# Designing a nanobody against cytochrome c oxidase assembly factor 6

Target, cytochrome c oxidase assembly factor 6 from Tremellales (possibly a single domain): MFGLFSSSSSSPPPTTSTNPPNKAERQACWDSRDTYFTCLTDNGVRLAGEEGKGVCEKEKEVYSRNCGKSWIDYFNKRRALELRQKATFDAASKQRDENPANVGR

Starting nanobody, numbered sequentially along its chain: QVQLQESGGGLVQAGGSLRLSCAASGTIFSINFMGWYRQAPGKERELVAGIFSDGGTIYADSVKSRFTISRDNAKNTVYLQMNSLKPEDTAVYYCAADNVDDPSKQYWGQGTQVTVSS

Computed backbone of the complex, before any changes:
């Protein structure tokens, strides 16, 4: 009766259609990507693949099932770069708040 | 709305080369990925290669050392250079454009036939 039925997960099957994946199948890839990345962030993991034993294992499995490997490699790399850029942006924004005359580009 | 126009397909002997082109027009700022899928008769459509707005590229393992994707930003055109072609590469090749952060933004070209004879 609790959310257990929802936790038994209706993970979508592998994409096998003769046409481009429909909206639901693409949504599954992007949703599972975001769920895994949220799990990594919540556990203080900066780089996908460095989470250690047992951390985000289920989320990683669903992500790997719903997205192809080459997409996964790209999204993981993009996350790492975005996190690095965000840290740089936050530092610059704090500097601008202390010096309002310094307008960033 | 994004429109995609493919060109460059045809018949080629095994070991040969072809270059596919895909020109994008319309609201192209709404997409961050362009690439190529292919579908052989009786097979599922599969990703071949793609390039992202940040310059990142992806390739299917079966084509990684033989195919190269590139982009001319001035022309909003993506190219797929296909070398060392094999009969297994025979398929209709579709240009695709996506926003990978918005699944409602997906666009397809009409397809171009590539046929590799042995």
């Amino acid at each position: 009766m609790f959310g257990l039925f929802s936790s038994s997960s209706s993970s979508p099957p592998p994409t096998t259609s003769t046409n481009p994946p429909n909206k639901a199948e693409r949504q599954a890839c992007w949703d599972s990507r975001d769920t895994y990345f949220t799990c990594l962030t919540d556990n203080g993991v900066r780089l996908a693949g460095e989470e250690g034993k047992g951390v985000c294992e289920k989320e990683k499995e669903v992500y790997s099932r719903n997205c192809g490997k080459s997409w996964i490699d790209y999204f993981n790399k993009r996350r790492a770069l975005e996190l690095r850029q965000k840290a740089t942006f936050d530092a610059a924004s704090k500097q601008r708040d202390e010096n309002p005359a310094n307008v960033g580009r | 709305q994004v429109q995609l126009q493919e060109s460059g397909g045809g018949l080629v002997q095994a070991g040969g080369s072809l270059r596919l082109s895909c020109a994008a027009s319309g609201t192209i700022f709404s997409i961050n990925f362009m690439g190529w899928y292919r579908q052989a008769p009786g097979k599922e459509r599969e990703l071949v290669a793609g390039i992202f707005s940040d310059g990142g590229t992806i390739y299917a393992d079966s084509v990684k050392s033989r195919f190269t994707i590139s982009r001319d930003n001035a022309k909003n055109t993506v190219y797929l250079q296909m070398n060392s072609l094999k009969p297994e590469d025979t398929a209709v090749y579709y240009c695709a454009a996506d926003n990978v952060d918005d699944p409602s933004k997906q666009y397809w070209g009409q397809g171009t036939q590539v046929t590799v004879s042995s």

All structures and effects on binding are computed rather than measured, and they may be mistaken.

## Candidate 1

The nanobody receives F52→L and I58→Q in CDR2, along with S104→D in CDR3. Predicted binding is much weaker than for the starting sequence, which remains the working design.

Originally, F52 rests against the target's W71 and Y74, I58 lies against its S70 and W71, and S104 only grazes its K23. The candidate has no reliable bound pose. Removing a ring and a hydrophobic branch beside an aromatic patch could be costly, but the effects of the three changes cannot be separated.

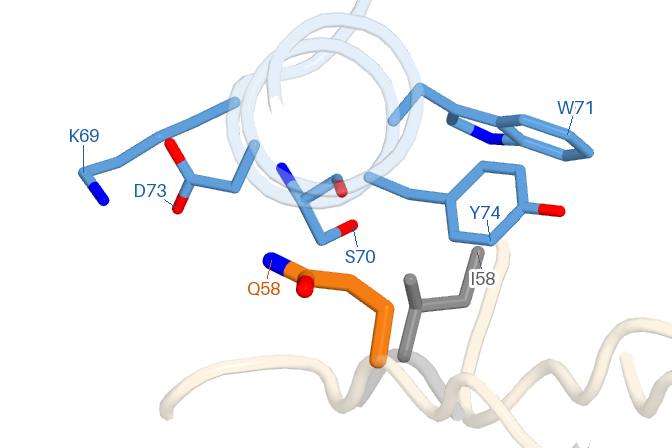
I58→Q, overlaid on the earlier pose near target S70, W71 and Y74, with the old side chain gray, the new one orange and target residues blue. Here and below, any dashes link polar atoms that lie close in one sampled model; the description keeps to bonds found in a majority of the models.

## Candidate 2

The change V100→I lengthens a CDR3 side chain by one carbon. Computed binding goes down, and valine is kept.

V100 sits among the target's W30, W71 and F75, while its backbone forms hydrogen bonds to W30 and R33. Isoleucine keeps this packing and also reaches R78, but the pose shifts and the hydrogen bond to W30 disappears. The site may have too little room for a larger group to fit without displacing the backbone.

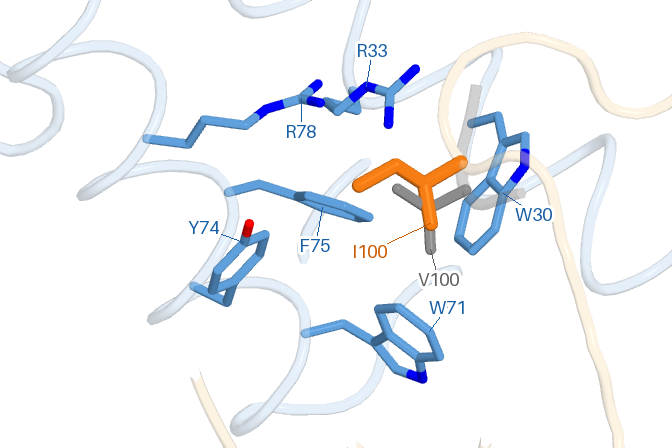
V100→I among target W30, R33, W71, F75 and R78.

## Candidate 3

In CDR1, N32→K introduces a long, positively charged side chain. It is predicted to impair binding and is not carried forward.

Neither residue makes much contact: asparagine brushes the target's R78, and lysine its Y74. The nanobody shifts, however, losing the hydrogen bond from its D54 to Y74 and the packing of its I58 on W71 and V100 on W30. New CDR3 contacts with the target's R26, W71 and Y74 apparently do not compensate. Repulsion between lysine and R78 is one possible cause.

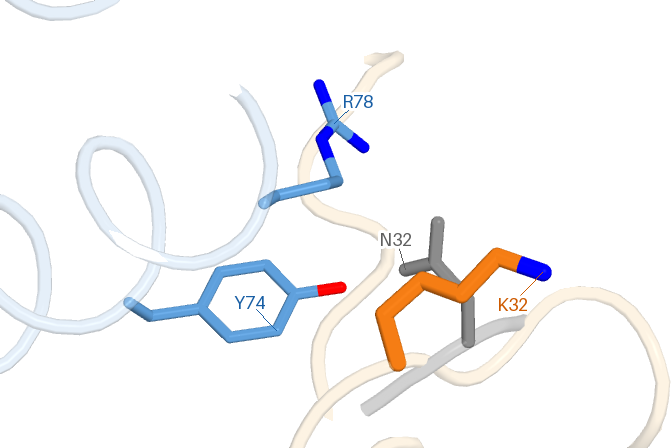
N32→K beside target Y74 and R78.

## Candidate 4

With I58→E in CDR2, predicted binding is stronger. This candidate becomes the working design.

Isoleucine touches the target's S70 and W71, whereas glutamate touches only S70. The pose adjusts so that the nanobody's N32 packs and hydrogen bonds with target Y74, and its framework Y37 meets target P20. Meanwhile, its D54 loses the hydrogen bond to Y74, and its D101 loses a salt bridge to R33. These exchanges offer no clear explanation for the gain, though they suggest that position 58 need not be hydrophobic.

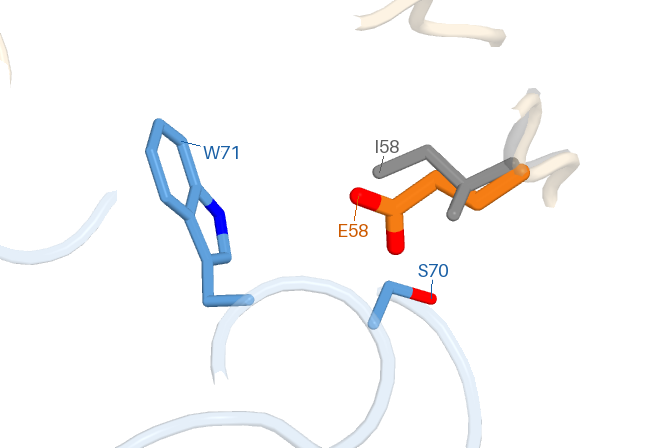
I58→E near target S70 and W71, with the old nanobody overlaid on the new pose.

## Candidate 5

This candidate combines S53→P in CDR2 with P103→F and Q106→T in CDR3. Computed binding goes down sharply, so the working design is unchanged.

At position 53, packing replaces a hydrogen bond to the target's Y74. P103 lies against target R26, Q27 and W30, with a backbone hydrogen bond to R26. Phenylalanine reaches W71 but gives up Q27 and that bond. T106 hydrogen bonds to R26, where glutamine packed against it. Elsewhere, the nanobody's D101 regains its salt bridge to R33, while its N32 and D98 lose packing on Y74 and W71, respectively. No single change can be blamed from this comparison.

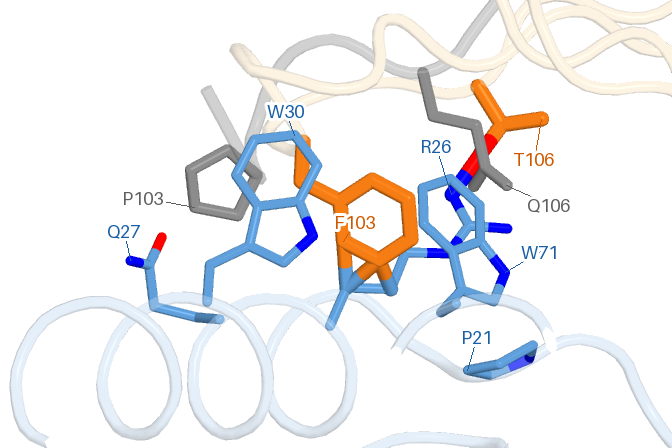
P103→F and Q106→T near target R26, Q27, W30 and W71.

## Candidate 6

Made alone, S53→P is predicted to improve binding, and it joins E58 in the working design.

Proline again packs on the target's Y74 in place of serine's hydrogen bond. The nanobody's N32 loses its contacts with Y74, and its V100 loses the backbone hydrogen bond to R33. Proline's nonpolar ring suits an aromatic neighbor and may also stiffen CDR2, which could outweigh these losses. Candidate 5's decline therefore seems to involve its CDR3 changes.

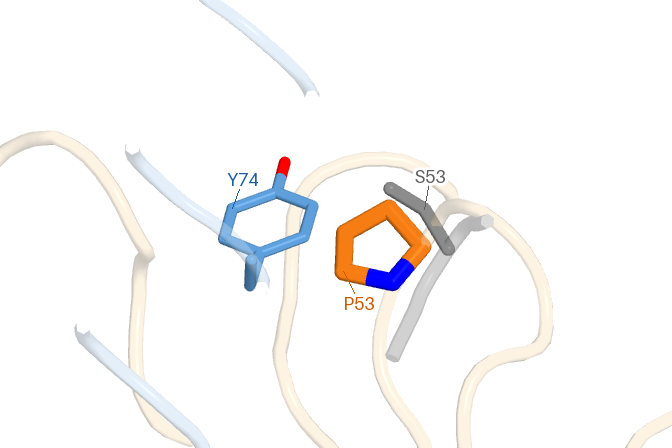
S53→P beside target Y74.

## Candidate 7

Here G56→V in CDR2 accompanies D98→R and P103→F in CDR3. Computed binding goes up, and all three enter the working design.

G56 has no stable contact, and valine only skims the target's K77. Position 98 keeps its contact with target W71 but trades R26 for P21. F103 preserves proline's packing on R26, Q27 and W30 and its backbone hydrogen bond to R26, while extending to K23. The nanobody's E46 and E58 lose packing on T18 and S70, respectively.

A broad ring can cover both a tryptophan and the hydrocarbon portions of long polar side chains, making F103 a plausible contributor, although the credit belongs to the set. Its different fit in candidate 5 suggests that neighboring residues matter.

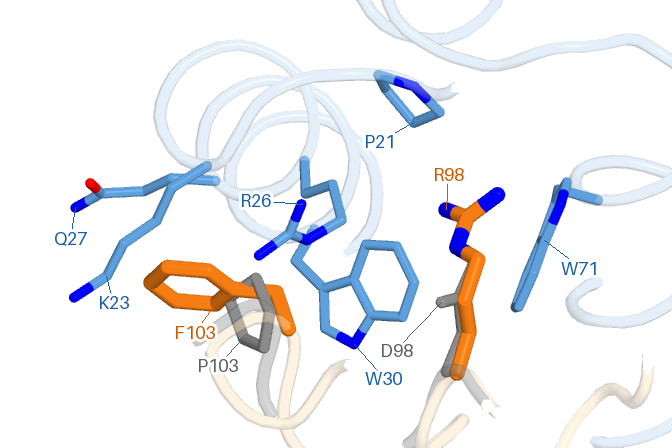
P103→F and D98→R near target P21, K23, R26, Q27, W30 and W71.

## Candidate 8

F52→I exchanges a CDR2 ring for a branched aliphatic group. Predicted binding is far weaker, and F52 stays.

In the working design, phenylalanine spans the target's S70, W71 and Y74. With isoleucine, no dependable pose emerges. Hydrophobicity alone seems insufficient here, probably because the flat ring fits against the target's aromatics in a way that a shorter branch cannot. The leucine in candidate 1 may have had the same difficulty.

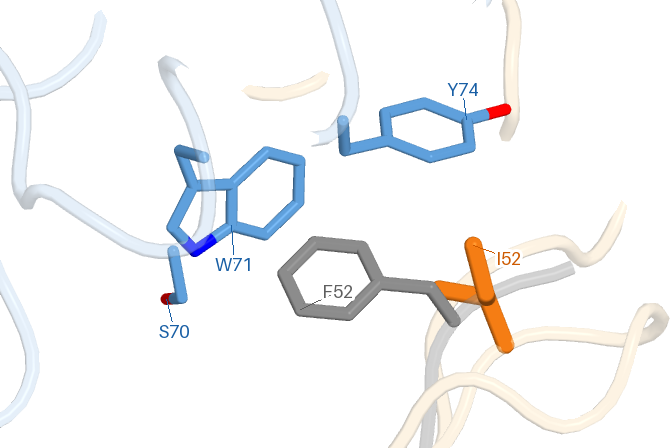
F52→I, overlaid on the earlier pose near target S70, W71 and Y74.

## Candidate 9

Also in CDR2, D54→W is predicted to impair binding severely. The working design retains aspartate.

D54 lies against the target's Y74 and forms a salt bridge with its K77. Tryptophan cannot supply the negative charge and needs much more space. Either could contribute, but the candidate has no trustworthy pose from which to judge.

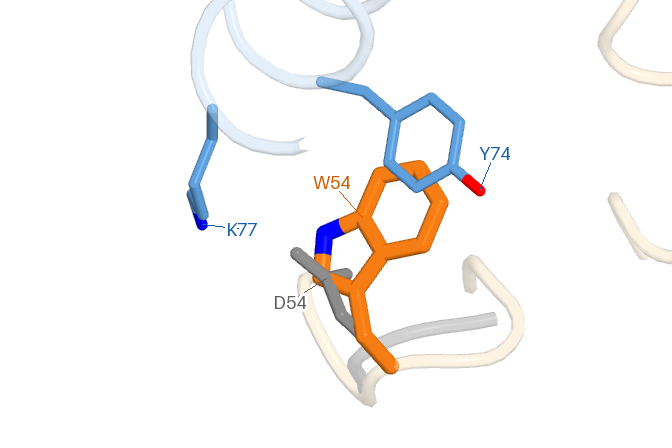
D54→W, overlaid on the earlier pose near target Y74 and K77.

## Candidate 10

D101→N replaces a CDR3 carboxylate with an amide. Computed binding goes down steeply, and the change is discarded.

D101 forms a salt bridge with the target's R78, whereas the asparagine variant finds no convincing pose. Because the two side chains are nearly the same size, the result points to the negative charge as an important part of this contact.

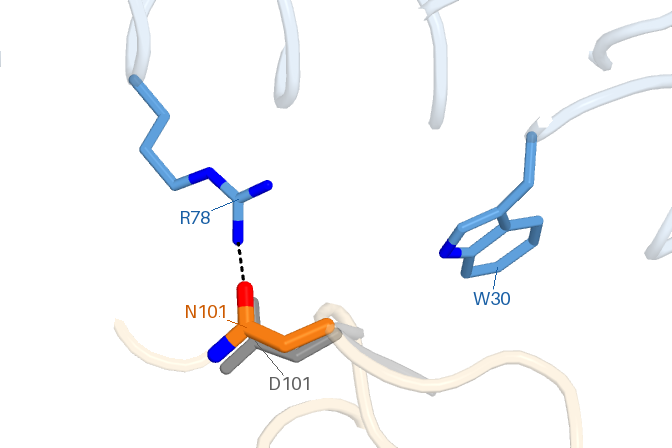
D101→N near target W30 and R78.

## Candidate 11

The changes F33→I, D54→S and V100→L alter one position in each CDR. Predicted binding is much weaker, and none is adopted.

In the working design, F33 packs on target W71, and D54 contacts Y74 and pairs with K77. V100 touches W71 and Y74, with a backbone hydrogen bond to W30. The candidate removes a ring, removes a charge and enlarges a side chain all at once. Any of these might explain why its placement on the target becomes uncertain.

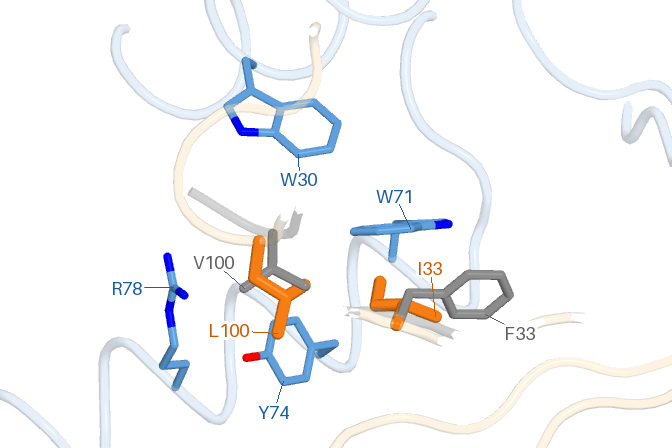
V100→L and F33→I, overlaid on the earlier pose near target W30, W71, Y74 and R78.

## Candidate 12

F52→Y and D54→Y in CDR2 are combined with D101→E in CDR3. Together they are predicted to impair binding greatly, leaving the working design as it is.

The pose shifts, and Y52 keeps only target S70, losing W71 and Y74. Y54 spreads across Y74, K77, R78 and L81 but lacks aspartate's salt bridge. E101 retains the bridge to R78, adds one to R33 and packs on W30, W71 and F75. The nanobody's V56 also gains contacts, while its F33 leaves W71 and its framework R45 and L47 lose contacts with target P20 and T18. New contacts apparently need not compensate for displacing the established ones.

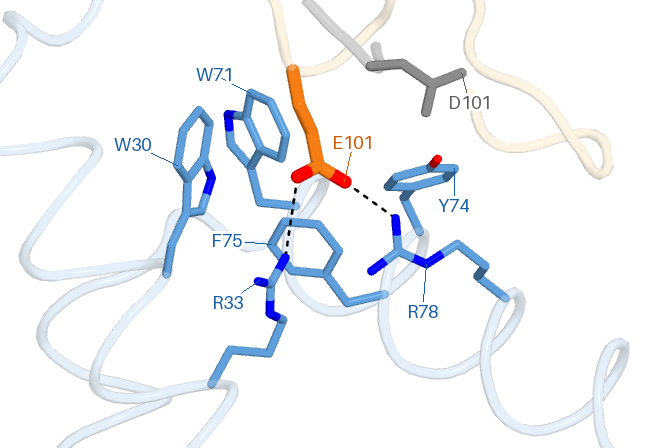
D101→E near target W30, R33, W71, F75 and R78, with the old nanobody overlaid on the new pose.

## Candidate 13

When CDR1 receives F33→S, computed binding goes down. Phenylalanine remains in the working design.

Serine still touches the target's W71, but offers much less surface than an aromatic ring, which probably accounts for the decline. Around target R26, the nanobody's N99 gains a backbone hydrogen bond and its Q106 loses packing.

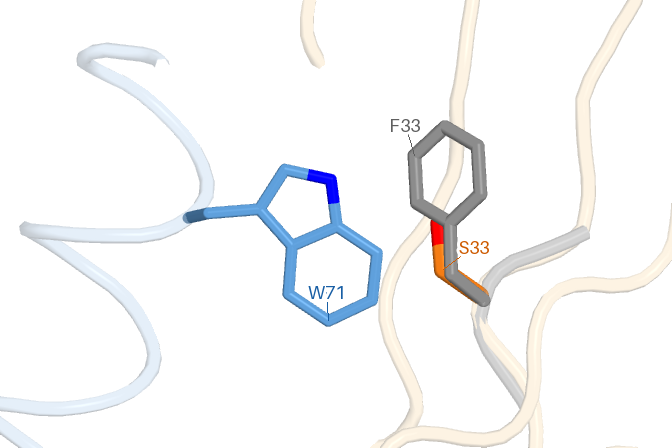
F33→S beside target W71.

## Candidate 14

This candidate carries P53→T in CDR2, plus F103→A and Q106→S in CDR3. Predicted binding is far weaker, so all three are set aside.

P53 normally rests on target Y74, F103 covers K23, R26, Q27 and W30, and Q106 packs and hydrogen bonds with R26. No credible pose remains after the changes. Shortening both CDR3 side chains plausibly strips support from R26, although the loss of proline could also matter.

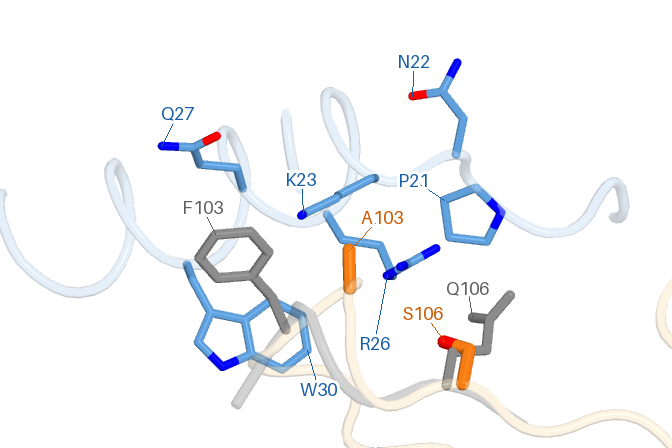
F103→A and Q106→S, overlaid on the earlier pose near target K23, R26, Q27 and W30.

## Candidate 15

F103→Y adds a hydroxyl to the CDR3 ring. Computed binding is essentially unchanged, and the working design keeps phenylalanine.

Tyrosine preserves the packing on target K23, R26, Q27 and W30, as well as the backbone hydrogen bond to R26. It also forms a hydrogen bond to Q27. Such a bond may bring little net benefit when both partners could otherwise bond to water.

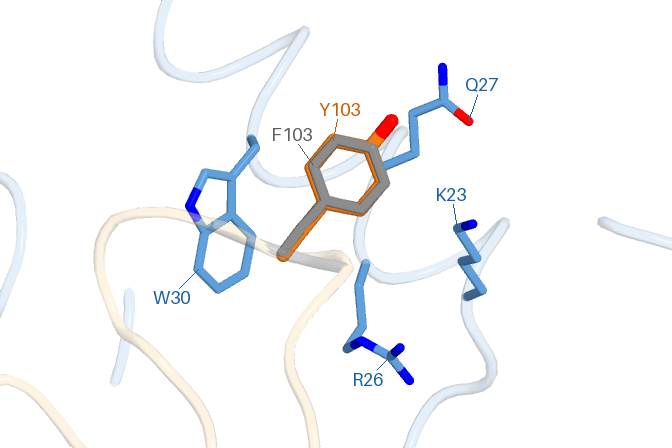
F103→Y among target K23, R26, Q27 and W30.

## Candidate 16

At the same position, F103→D is predicted to impair binding drastically and is not retained.

Aspartate might seem a good partner for the target's positively charged K23 and R26, yet the candidate has no reliable pose. Since phenylalanine and tyrosine perform alike, and proline also packs here in earlier designs, this site seems to favor nonpolar surface over a short, charged group.

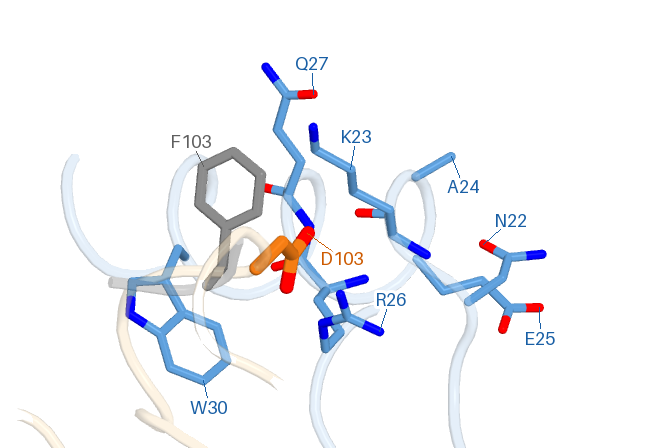
F103→D, overlaid on the earlier pose near target K23, R26, Q27 and W30.

## Candidate 17

D54→G in CDR2 comes with D101→H and F103→W in CDR3. Computed binding goes down a long way, and the working design stands.

G54 makes no lasting contact, and H101 merely brushes target W30 and R78, so the salt bridges to K77 and R78 are gone. W103 touches R26 and W71 but loses K23, Q27 and W30. In the shifted pose, the nanobody's V56 and E58 gain packing, while its F33 leaves W71 and its Y37 and R45 leave P20. With the acidic residues removed too, tryptophan's own effect is unknown.

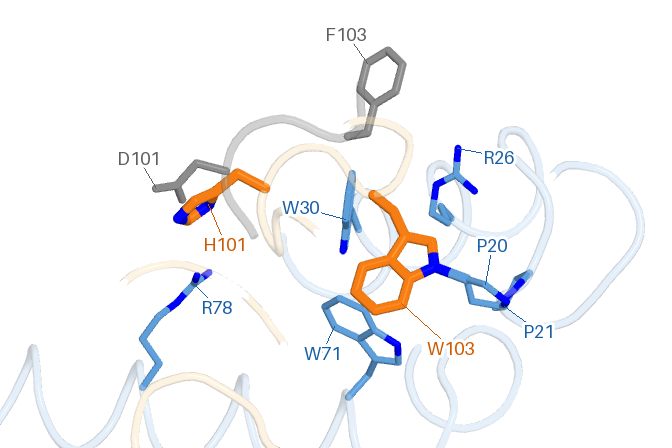
F103→W and D101→H near target R26, W30, W71 and R78, with the old nanobody overlaid on the new pose.

## Candidate 18

With D54→I in CDR2, predicted binding is weaker. Aspartate is kept.

Isoleucine maintains packing on the target's Y74 but cannot form the salt bridge to K77, and renewed packing of the nanobody's E58 on target S70 apparently does not offset this. The decline is milder than with tryptophan, suggesting that lost charge carries one cost and excess bulk another.

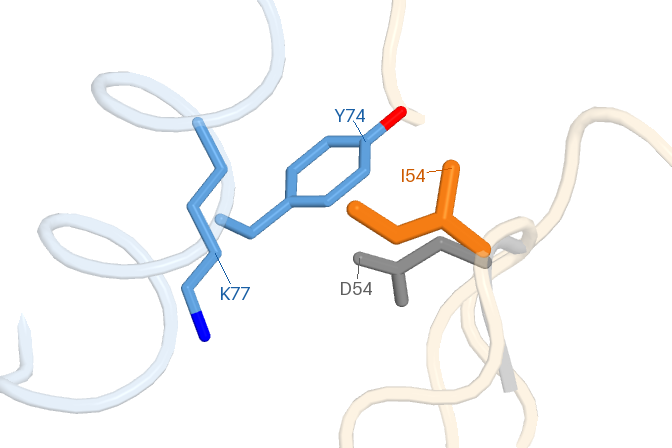
D54→I beside target Y74 and K77.

## The resulting design

The best design is candidate 7, which carries S53→P, G56→V, I58→E, D98→R and P103→F. Its predicted binding is much stronger than that of the starting nanobody, and its interface is modelled with confidence.

Final sequence: QVQLQESGGGLVQAGGSLRLSCAASGTIFSINFMGWYRQAPGKERELVAGIFPDGVTEYADSVKSRFTISRDNAKNTVYLQMNSLKPEDTAVYYCAARNVDDFSKQYWGQGTQVTVSS

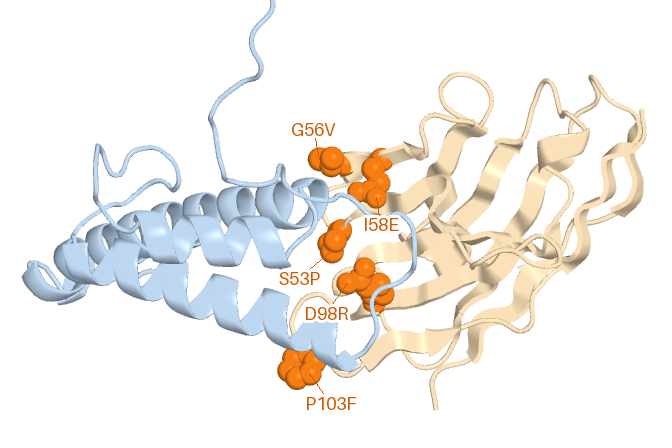
The whole final complex, with the target pale blue, the nanobody pale orange and side chains that differ from the start shown as orange spheres.

## What the predictions favor

Against the target's helical W71 and Y74, the predictions favor phenylalanine at nanobody positions 33 and 52, proline at 53 and a compact valine at 100. Beside this aromatic patch, they favor aspartates at 54 and 101, paired with target K77 and R78. Glutamate suits position 58, where it hydrogen bonds to target S70 in the final model.

Over the target's K23, R26, Q27 and W30, nanobody position 103 does equally well with phenylalanine or tyrosine, with Q106 supporting the contact to R26. The nanobody's V56 and R98 belong to a favorable combination, but their separate value is untested. Its framework residues Y37, E44, R45, L47 and W108 meet the target loop from T18 to P20.

The predictions argue against removing the nanobody's rings at 33 and 52, neutralizing either aspartate, enlarging V100, or placing lysine at 32 or aspartate at 103. Added contacts are a poor guide on their own, especially when they come with a shift that pulls the nanobody's F33 away from target W71 and loosens the framework's hold on the target loop.